The target was peptide deformylase from Desulfovibrionales, an enzyme that removes the formyl group from the N-terminus of newly made proteins. The site was a helix near the C-terminal end of the sequence, where a few hydrophobic side chains sit among charged ones, most of them basic. The structures described here were predicted, and every statement about binding was inferred from computation, with nothing measured.

Target sequence: MRLEILKYPEASLNEVCTRVEEVTPELKEAIDNMIETMYDDDGVGLAAPQVGLQKRLIVIDPSGPKERTALQVIINPEIIASEGKVDSEESCLSCPSFRCVIKRSEKVTVTGQDIDGNDIKIEADEFLAIVLQHEIDHLDGTLIVNRVGRLKRAMYDKKIKKWQKSTGK

Starting design, a 75-residue minibinder: NKFLNMDFGGMSDEELKEALREEIREPVALGIGEDEKMDEEEIDEFVDFMFENYSRKELILAAEEFAEMIEEKLQ

Predicted starting complex, target first:
């Protein structure tokens, strides 16, 4: 089932998510719906808070929605090491029509659990490192609009307000 | 760059508006592409929007962040 993606400036997107304590059948269904939603919206990642679930859970597939060869479900992901700096041009399903260049770590080491509860450790670089940092930010209430300077965020806020006026909201 | 040496906290609202208008005319200074460049009317609307929607403390922080970004780019 395709889920609704919450959009900035929805307040819940800026809240810190809680840990997953148990992978229940209900959580597995939510994960399946998140995966479907990610692919249907042509995303390479989706974090649970983007669909209204305030849990530390992400789904990613850096191979993209056409190939679908690198899907990962990561529960309670945590960056335990990072190195390097790169400029990353990013967009976000929760920030429509917003694209920015921000600084990311070039490499990250991420721990967490898979859907069966087994410990996992990912040593990531390149695009995978970018996707992981992006999705983990969501779990800490950080959007890419929060990583740009206040002036660029204000430009987006003005665009949103203009859209709301033109739609009669 | 004159903007880098300004004391934003000591300005009146009118002085801060003018400082921001002067600096954001250049898209390079904003870190945006030429296709995101604003004309004079758009600049005035944006500055007015900022003063209508953000507190003075937020506006000062925005100017300070912008000055830091400009300084970094000049390196």
């Amino acid at each position: 089932m395709r889920l609704e993606i919450l959009k900035y400036p929805e307040a819940s997107l800026n809240e810190v998510c809680t840990r997953v304590e148990e992978v229940t059948p209900e959580l597995k269904e939510a994960i399946d719906n998140m995966i479907e939603t990610m692919y249907d919206d042509d995303g390479v990642g989706l974090a649970a808070p983007q669909v209204g679930l305030q849990k530390r859970l992400i789904v990613i597939d850096p191979s993209g929605p056409k190939e679908r060869t690198a899907l990962q479900v990561i529960i309670n992901p945590e960056i335990i090491a990072s190195e390097g700096k790169v400029d990353s041009e990013e967009s976000c399903l929760s920030c429509p029509s917003f694209r920015c260049v921000i600084k990311r770590s070039e490499k990250v080491t991420v721990t967490g659990q898979d859907i069966d509860g087994n410990d996992i450790k990912i040593e990531a670089d390149e695009f995978l490192a970018i996707v992981l940092q992006h999705e983990i930010d969501h779990l800490d209430g950080t959007l890419i609009v929060n990583r740009v300077g206040r002036l660029k965020r204000a430009m987006y806020d003005k665009k949103i307000k203009k859209w709301q006026k033109s739609t009669g909201k | 760059n004159k903007f880098l040496n300004m004391d934003f906290g000591g300005m009146s609202d009118e002085e801060l508006k003018e400082a921001l208008r002067e600096e954001i005319r250049e898209p390079v200074a904003l870190g945006i592409g030429e296709d995101e460049k604003m004309d004079e009317e758009e600049i005035d609307e944006f500055v007015d929007f900022m003063f209508e929607n953000y507190s003075r403390k937020e506006l000062i922080l925005a100017a300070e962040e912008f000055a830091e970004m400009i300084e970094e780019k000049l390196q």

In the starting model, the binder's L30, F46, M50 and F66 lay against a hydrophobic strip formed by the target's L151, A154 and M155. Around it, the binder's E36, E45 and E65 made salt bridges with the target's K152, K158 and R150, respectively. Each step was compared with the best design up to that point, called the parent sequence.

## Step 1: E65Y

E65Y, in the binder's third helix, greatly reduced predicted binding. The glutamate had rested against the target's R150, paired with its charge and hydrogen-bonded to its backbone. The variant could not be placed reliably on the target, so there were no new contacts to read. Tyrosine is bulky and neutral, and presumably could not reproduce that polar grip. The parent sequence was kept.

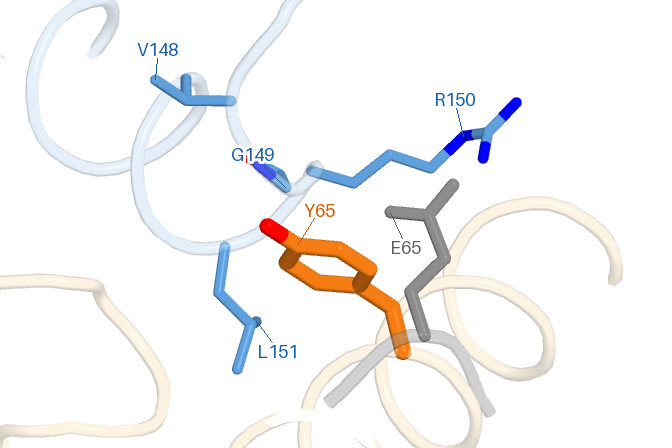
E65Y laid onto the earlier design's pose near target V148, G149, R150 and L151, with the old side chain gray, the new one orange and target residues blue. Throughout, dashed lines are the polar contacts of just the one model drawn; only those that persist from model to model count as bonds in the text.

## Step 2: F46L

With F46L in the second helix, predicted affinity rose. Leucine touched the target's A154, M155 and K158, just as phenylalanine had. Elsewhere, the binder's I24 came into contact with the target's L151, while the binder's A62 lost touch with it. A smaller, more flexible hydrophobe may have let the helices settle more comfortably around the strip. F46L was carried forward.

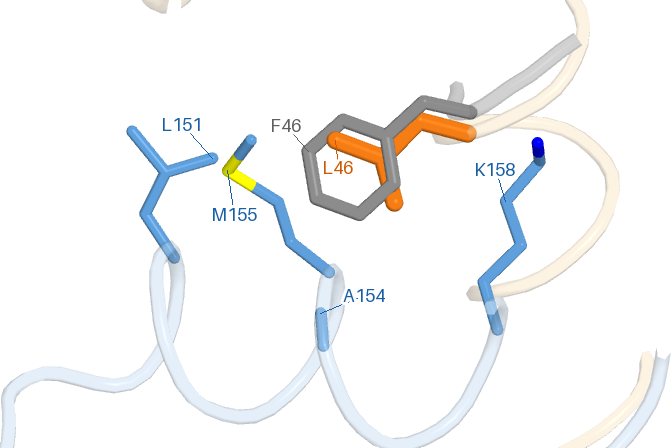
F46L beside target L151, A154, M155 and K158.

## Step 3: F49I

Predicted affinity fell sharply with F49I, one turn further along the same helix. The phenyl ring had lain against the target's D157, K158 and K161, and without it the model found no convincing binding mode. Lysines have long hydrocarbon stems that can support a flat ring, and the shorter, branched isoleucine probably could not span that surface. F49 stayed.

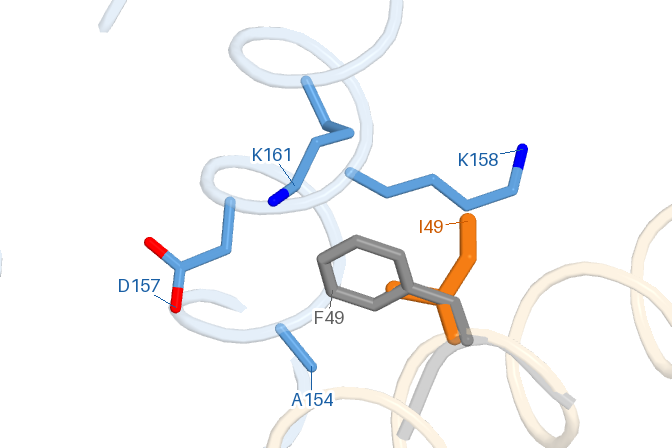
F49I laid onto the earlier design's pose, with target A154, D157, K158 and K161.

## Step 4: M38V/Y54F

The two loop substitutions M38V/Y54F reduced predicted binding by a wide margin. The binder's M38 had reached the target's M155, whereas valine made no consistent contact. At binder position 54, phenylalanine still touched the target's A154 but lacked the hydroxyl that had hydrogen-bonded to D157. Either loss could have mattered, and neither substitution was tried alone. Both were discarded.

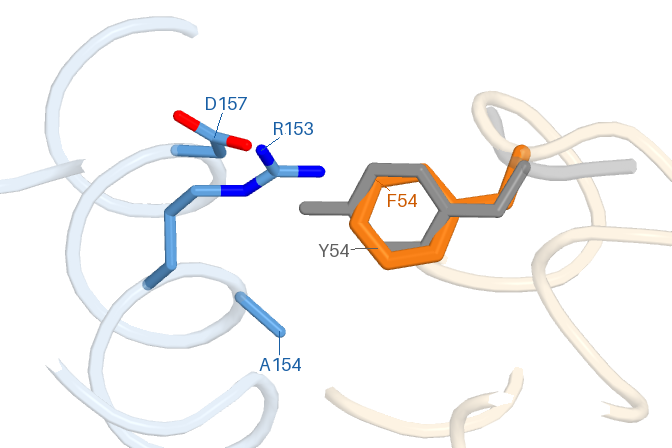
Y54F beside target R153, A154 and D157.

## Step 5: L46F/L61E

L46F/L61E brought a large fall in predicted affinity. Restoring phenylalanine reversed the contact changes of step 2, and the binder's M50 also lost the target's A154. In the third helix, E61 kept the leucine's contact with the target's R150 and added a salt bridge to it, yet the design still fared badly. The drop was larger than the gain in step 2, which hinted that the glutamate carried a cost of its own, perhaps from its closeness to the binder's acidic E65. The parent sequence was retained.

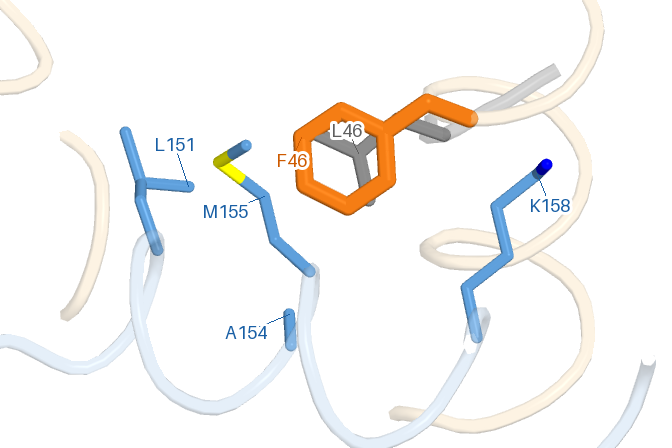
L46F with target L151, A154, M155 and K158.

## Step 6: A62R

After A62R, also in the third helix, predicted binding was severely reduced. The alanine had sat directly against the target's R150, and the arginine variant gave no dependable pose. A long cationic side chain there would probably crowd R150 and repel it, though size and charge could not be separated. Alanine was kept.

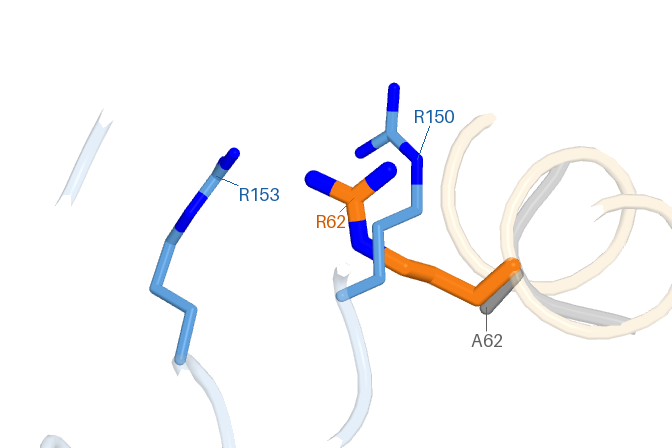
A62R laid onto the earlier design's pose, near target R150 and R153.

## Step 7: F49Y

F49Y made predicted affinity fall steeply. Tyrosine met the same target residues as phenylalanine, D157, K158 and K161, and the only contact lost was between the binder's M38 and the target's M155. These contacts did not explain so large an effect. The substitution was dropped.

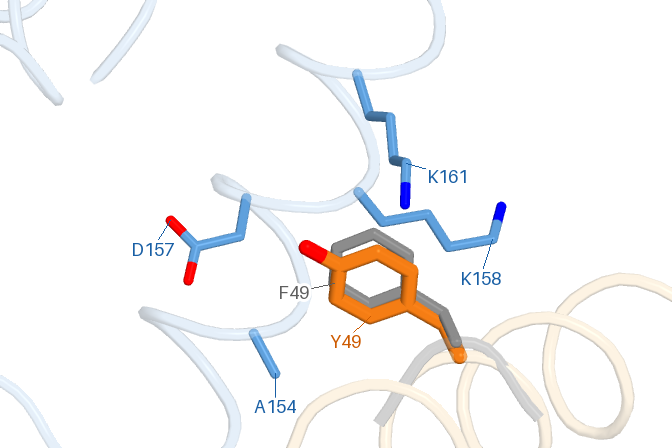
F49Y beside target A154, D157, K158 and K161.

## Step 8: E65M

Predicted binding was much reduced by E65M. In this parent sequence the glutamate touched the target's G149 as well as making its salt bridge and backbone hydrogen bond with R150. Methionine is about as long and flexible, yet it left the binder without a reliable placement. Together with step 1, this suggested that the carboxylate was what counted, so E65 remained.

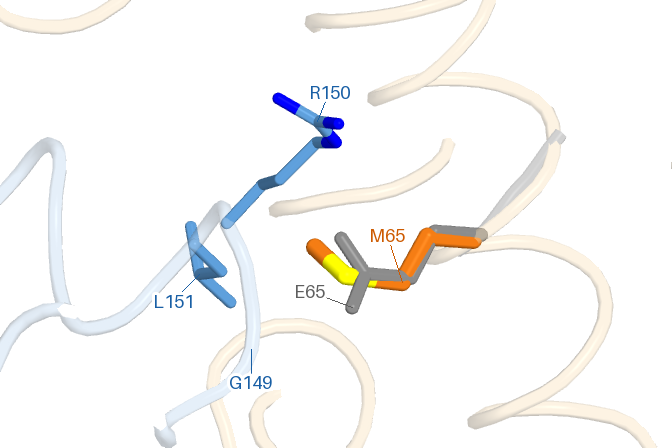
E65M laid onto the earlier design's pose, with target G149, R150 and L151.

## Step 9: M38K/F66Y

For M38K/F66Y, predicted affinity fell. Lysine at loop position 38 preserved the contact with the target's M155, but brought a positive charge toward an already basic helix. In the binder's third helix, Y66 held on to the target's L151 and lost the contact that phenylalanine had made with R150. Both substitutions put polar groups by the hydrophobic strip, a plausible cost that could not be assigned to either one. Neither was kept.

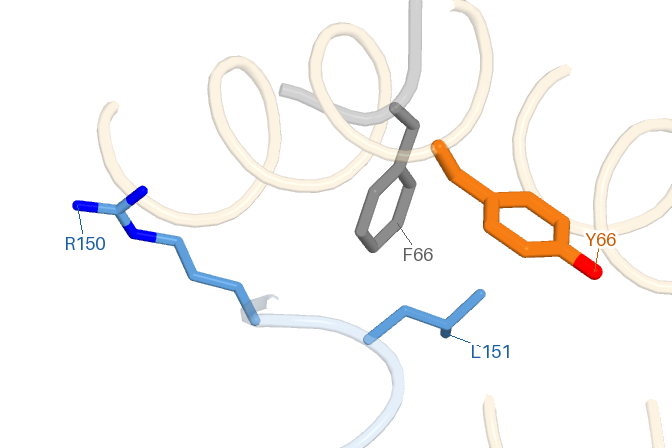
F66Y beside target R150 and L151.

## Step 10: G33L

G33L, in the loop after the first helix, improved predicted binding. Glycine, having no side chain, had made no lasting contact with the target. Leucine reached both L151 and M155, and the gain probably came from covering more of these exposed target hydrophobes. G33L joined F46L in the parent sequence.

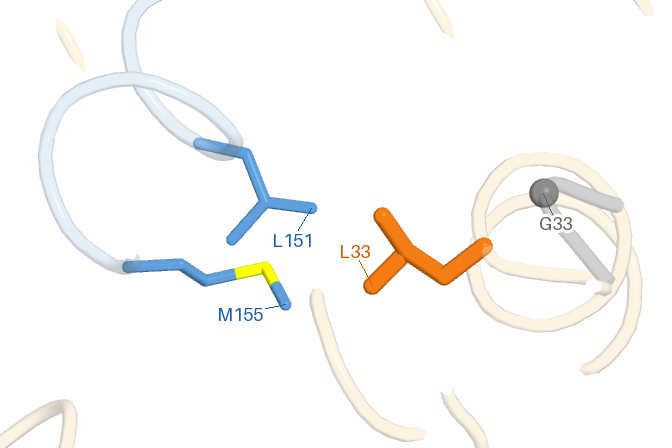
G33L with target L151 and M155.

## Step 11: L61V/F66I

Predicted binding was essentially unchanged by L61V/F66I, both in the third helix. Valine still touched the target's R150, and isoleucine kept L151 while giving up R150. The binder's E65 also slipped away from the target's G149. Smaller hydrophobes thus seemed tolerable at these positions, at least as a pair, and the lost contacts appeared dispensable. With nothing gained, the parent sequence stood.

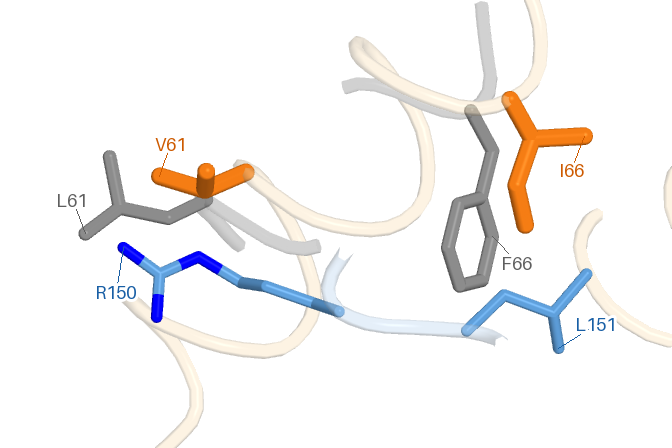
F66I and L61V beside target R150 and L151.

## Step 12: F49Y

F49Y was tried again, now alongside L33, and left predicted affinity about level. The ring once more lay against the target's D157, K158 and K161. The binder's L33 gained a contact and a backbone hydrogen bond with the target's K152, while the binder's F66 lost R150. Only G33L distinguished this background from that of step 7, so the extra anchoring from the loop may have made the tyrosine tolerable. F49 was retained.

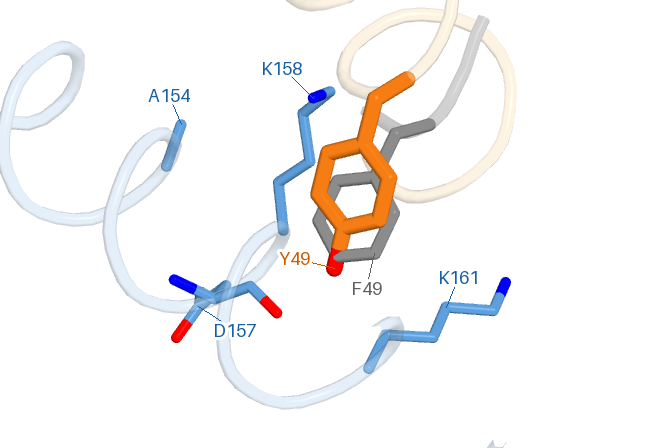
F49Y with target A154, D157, K158 and K161.

## Step 13: E14D/P27I

Predicted affinity rose with E14D/P27I, both in the first helix. Position 14 had no persistent target contact as either glutamate or aspartate. The proline had none either, but I27 settled against the target's L151. That added hydrophobic contact, perhaps helped by removing a proline from a helix, was the likelier explanation, although the substitutions were never separated. Both were carried forward.

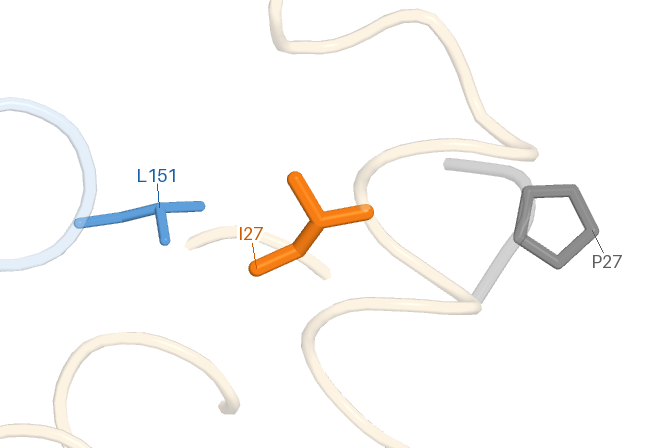
P27I near target L151, with the old binder laid onto the new pose.

## Step 14: E23T

With E23T, in the same helix, predicted binding stayed much as it was. Neither glutamate nor threonine engaged the target consistently, so losing the charge presumably mattered little to the interface. The substitution was not adopted.

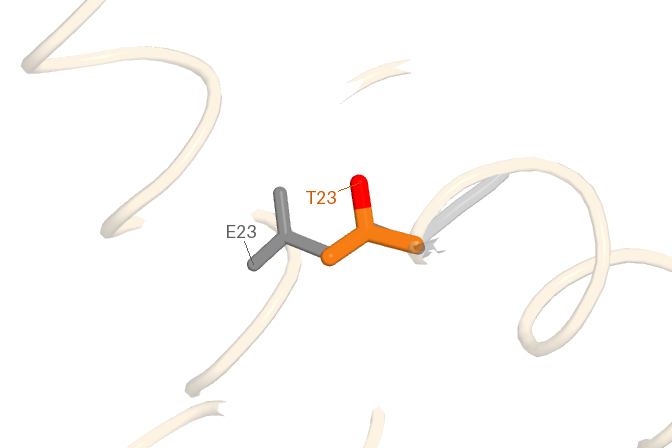
E23T, with no target residue close enough to be drawn.

## Step 15: L46S

L46S reduced predicted binding. Leucine had covered the target's A154, M155 and K158, whereas serine only grazed K158. A small polar residue probably left a gap over the hydrophobic strip. Of the side chains tried here, the medium-sized hydrophobe appeared to fit best, and L46 was kept.

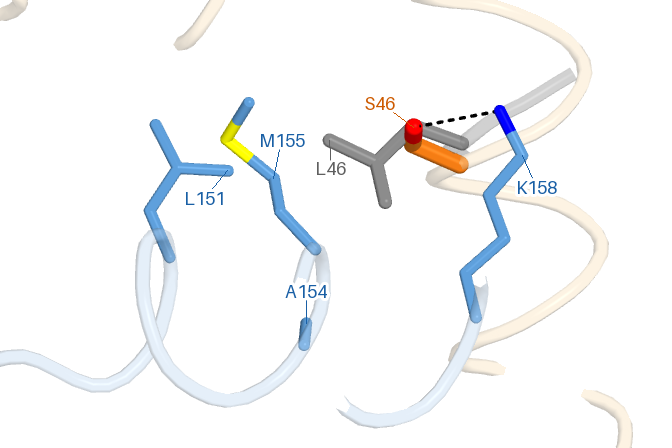
L46S beside target L151, A154, M155 and K158.

## Step 16: F49K

A fall in predicted affinity followed F49K. Lysine kept the contact with the target's K158, lost those with D157 and K161, and placed its positive charge near the target's K165. Poorer coverage and charge repulsion probably both contributed. The parent sequence was left as it was.

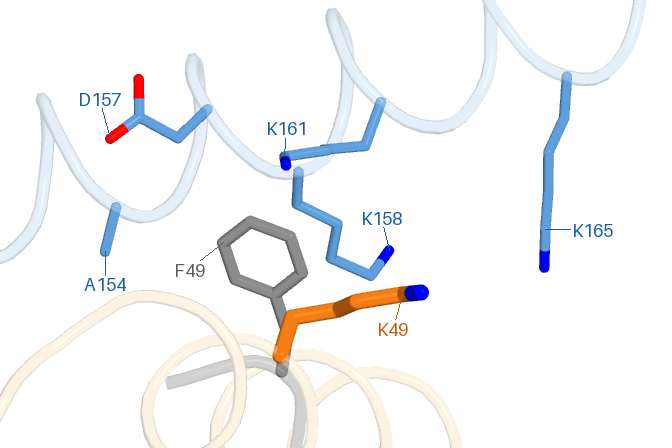
F49K with target A154, D157, K158, K161 and K165.

## What the target wants from a binder

The best design carried E14D/P27I/G33L/F46L, and its predicted binding was greatly improved over the start, with a confidently modelled interface.

Final design: NKFLNMDFGGMSDDELKEALREEIREIVALGILEDEKMDEEEIDELVDFMFENYSRKELILAAEEFAEMIEEKLQ

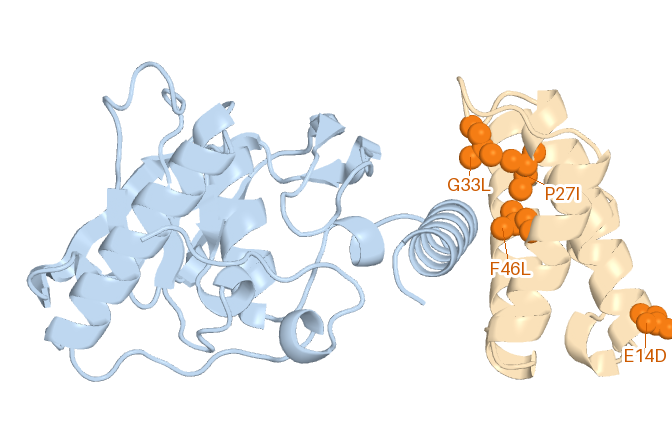
The whole final complex, with the target pale blue, the binder pale orange and the side chains that differ from the start as orange spheres.

The predictions favored thorough hydrophobic coverage of the target's L151, A154 and M155. Leucines at binder positions 33 and 46 served well, and I24, I27, M38, M50 and F66 completed the cover. At position 46, both a larger ring and a small polar residue did worse.

At one end of the site, the target's R150 favored a glutamate at binder position 65 and a small residue at 62, with hydrophobes at 61 and 66 that could be trimmed together. At the other end, the target's D157, K158 and K161 favored an aromatic ring at binder position 49, preferably phenylalanine, since tyrosine was tolerated only once L33 was present. The binder's E45, N53 and Y54 supplied polar contacts to K158, K161 and D157, respectively, though their individual worth was not established.

The predictions argued against removing the carboxylate at 65, replacing the ring at 49 with a non-aromatic side chain, or putting positive charge at 49 or 62, facing this basic helix. They also cautioned against counting on an added salt bridge, since the variant that gained one at position 61 still lost much predicted affinity.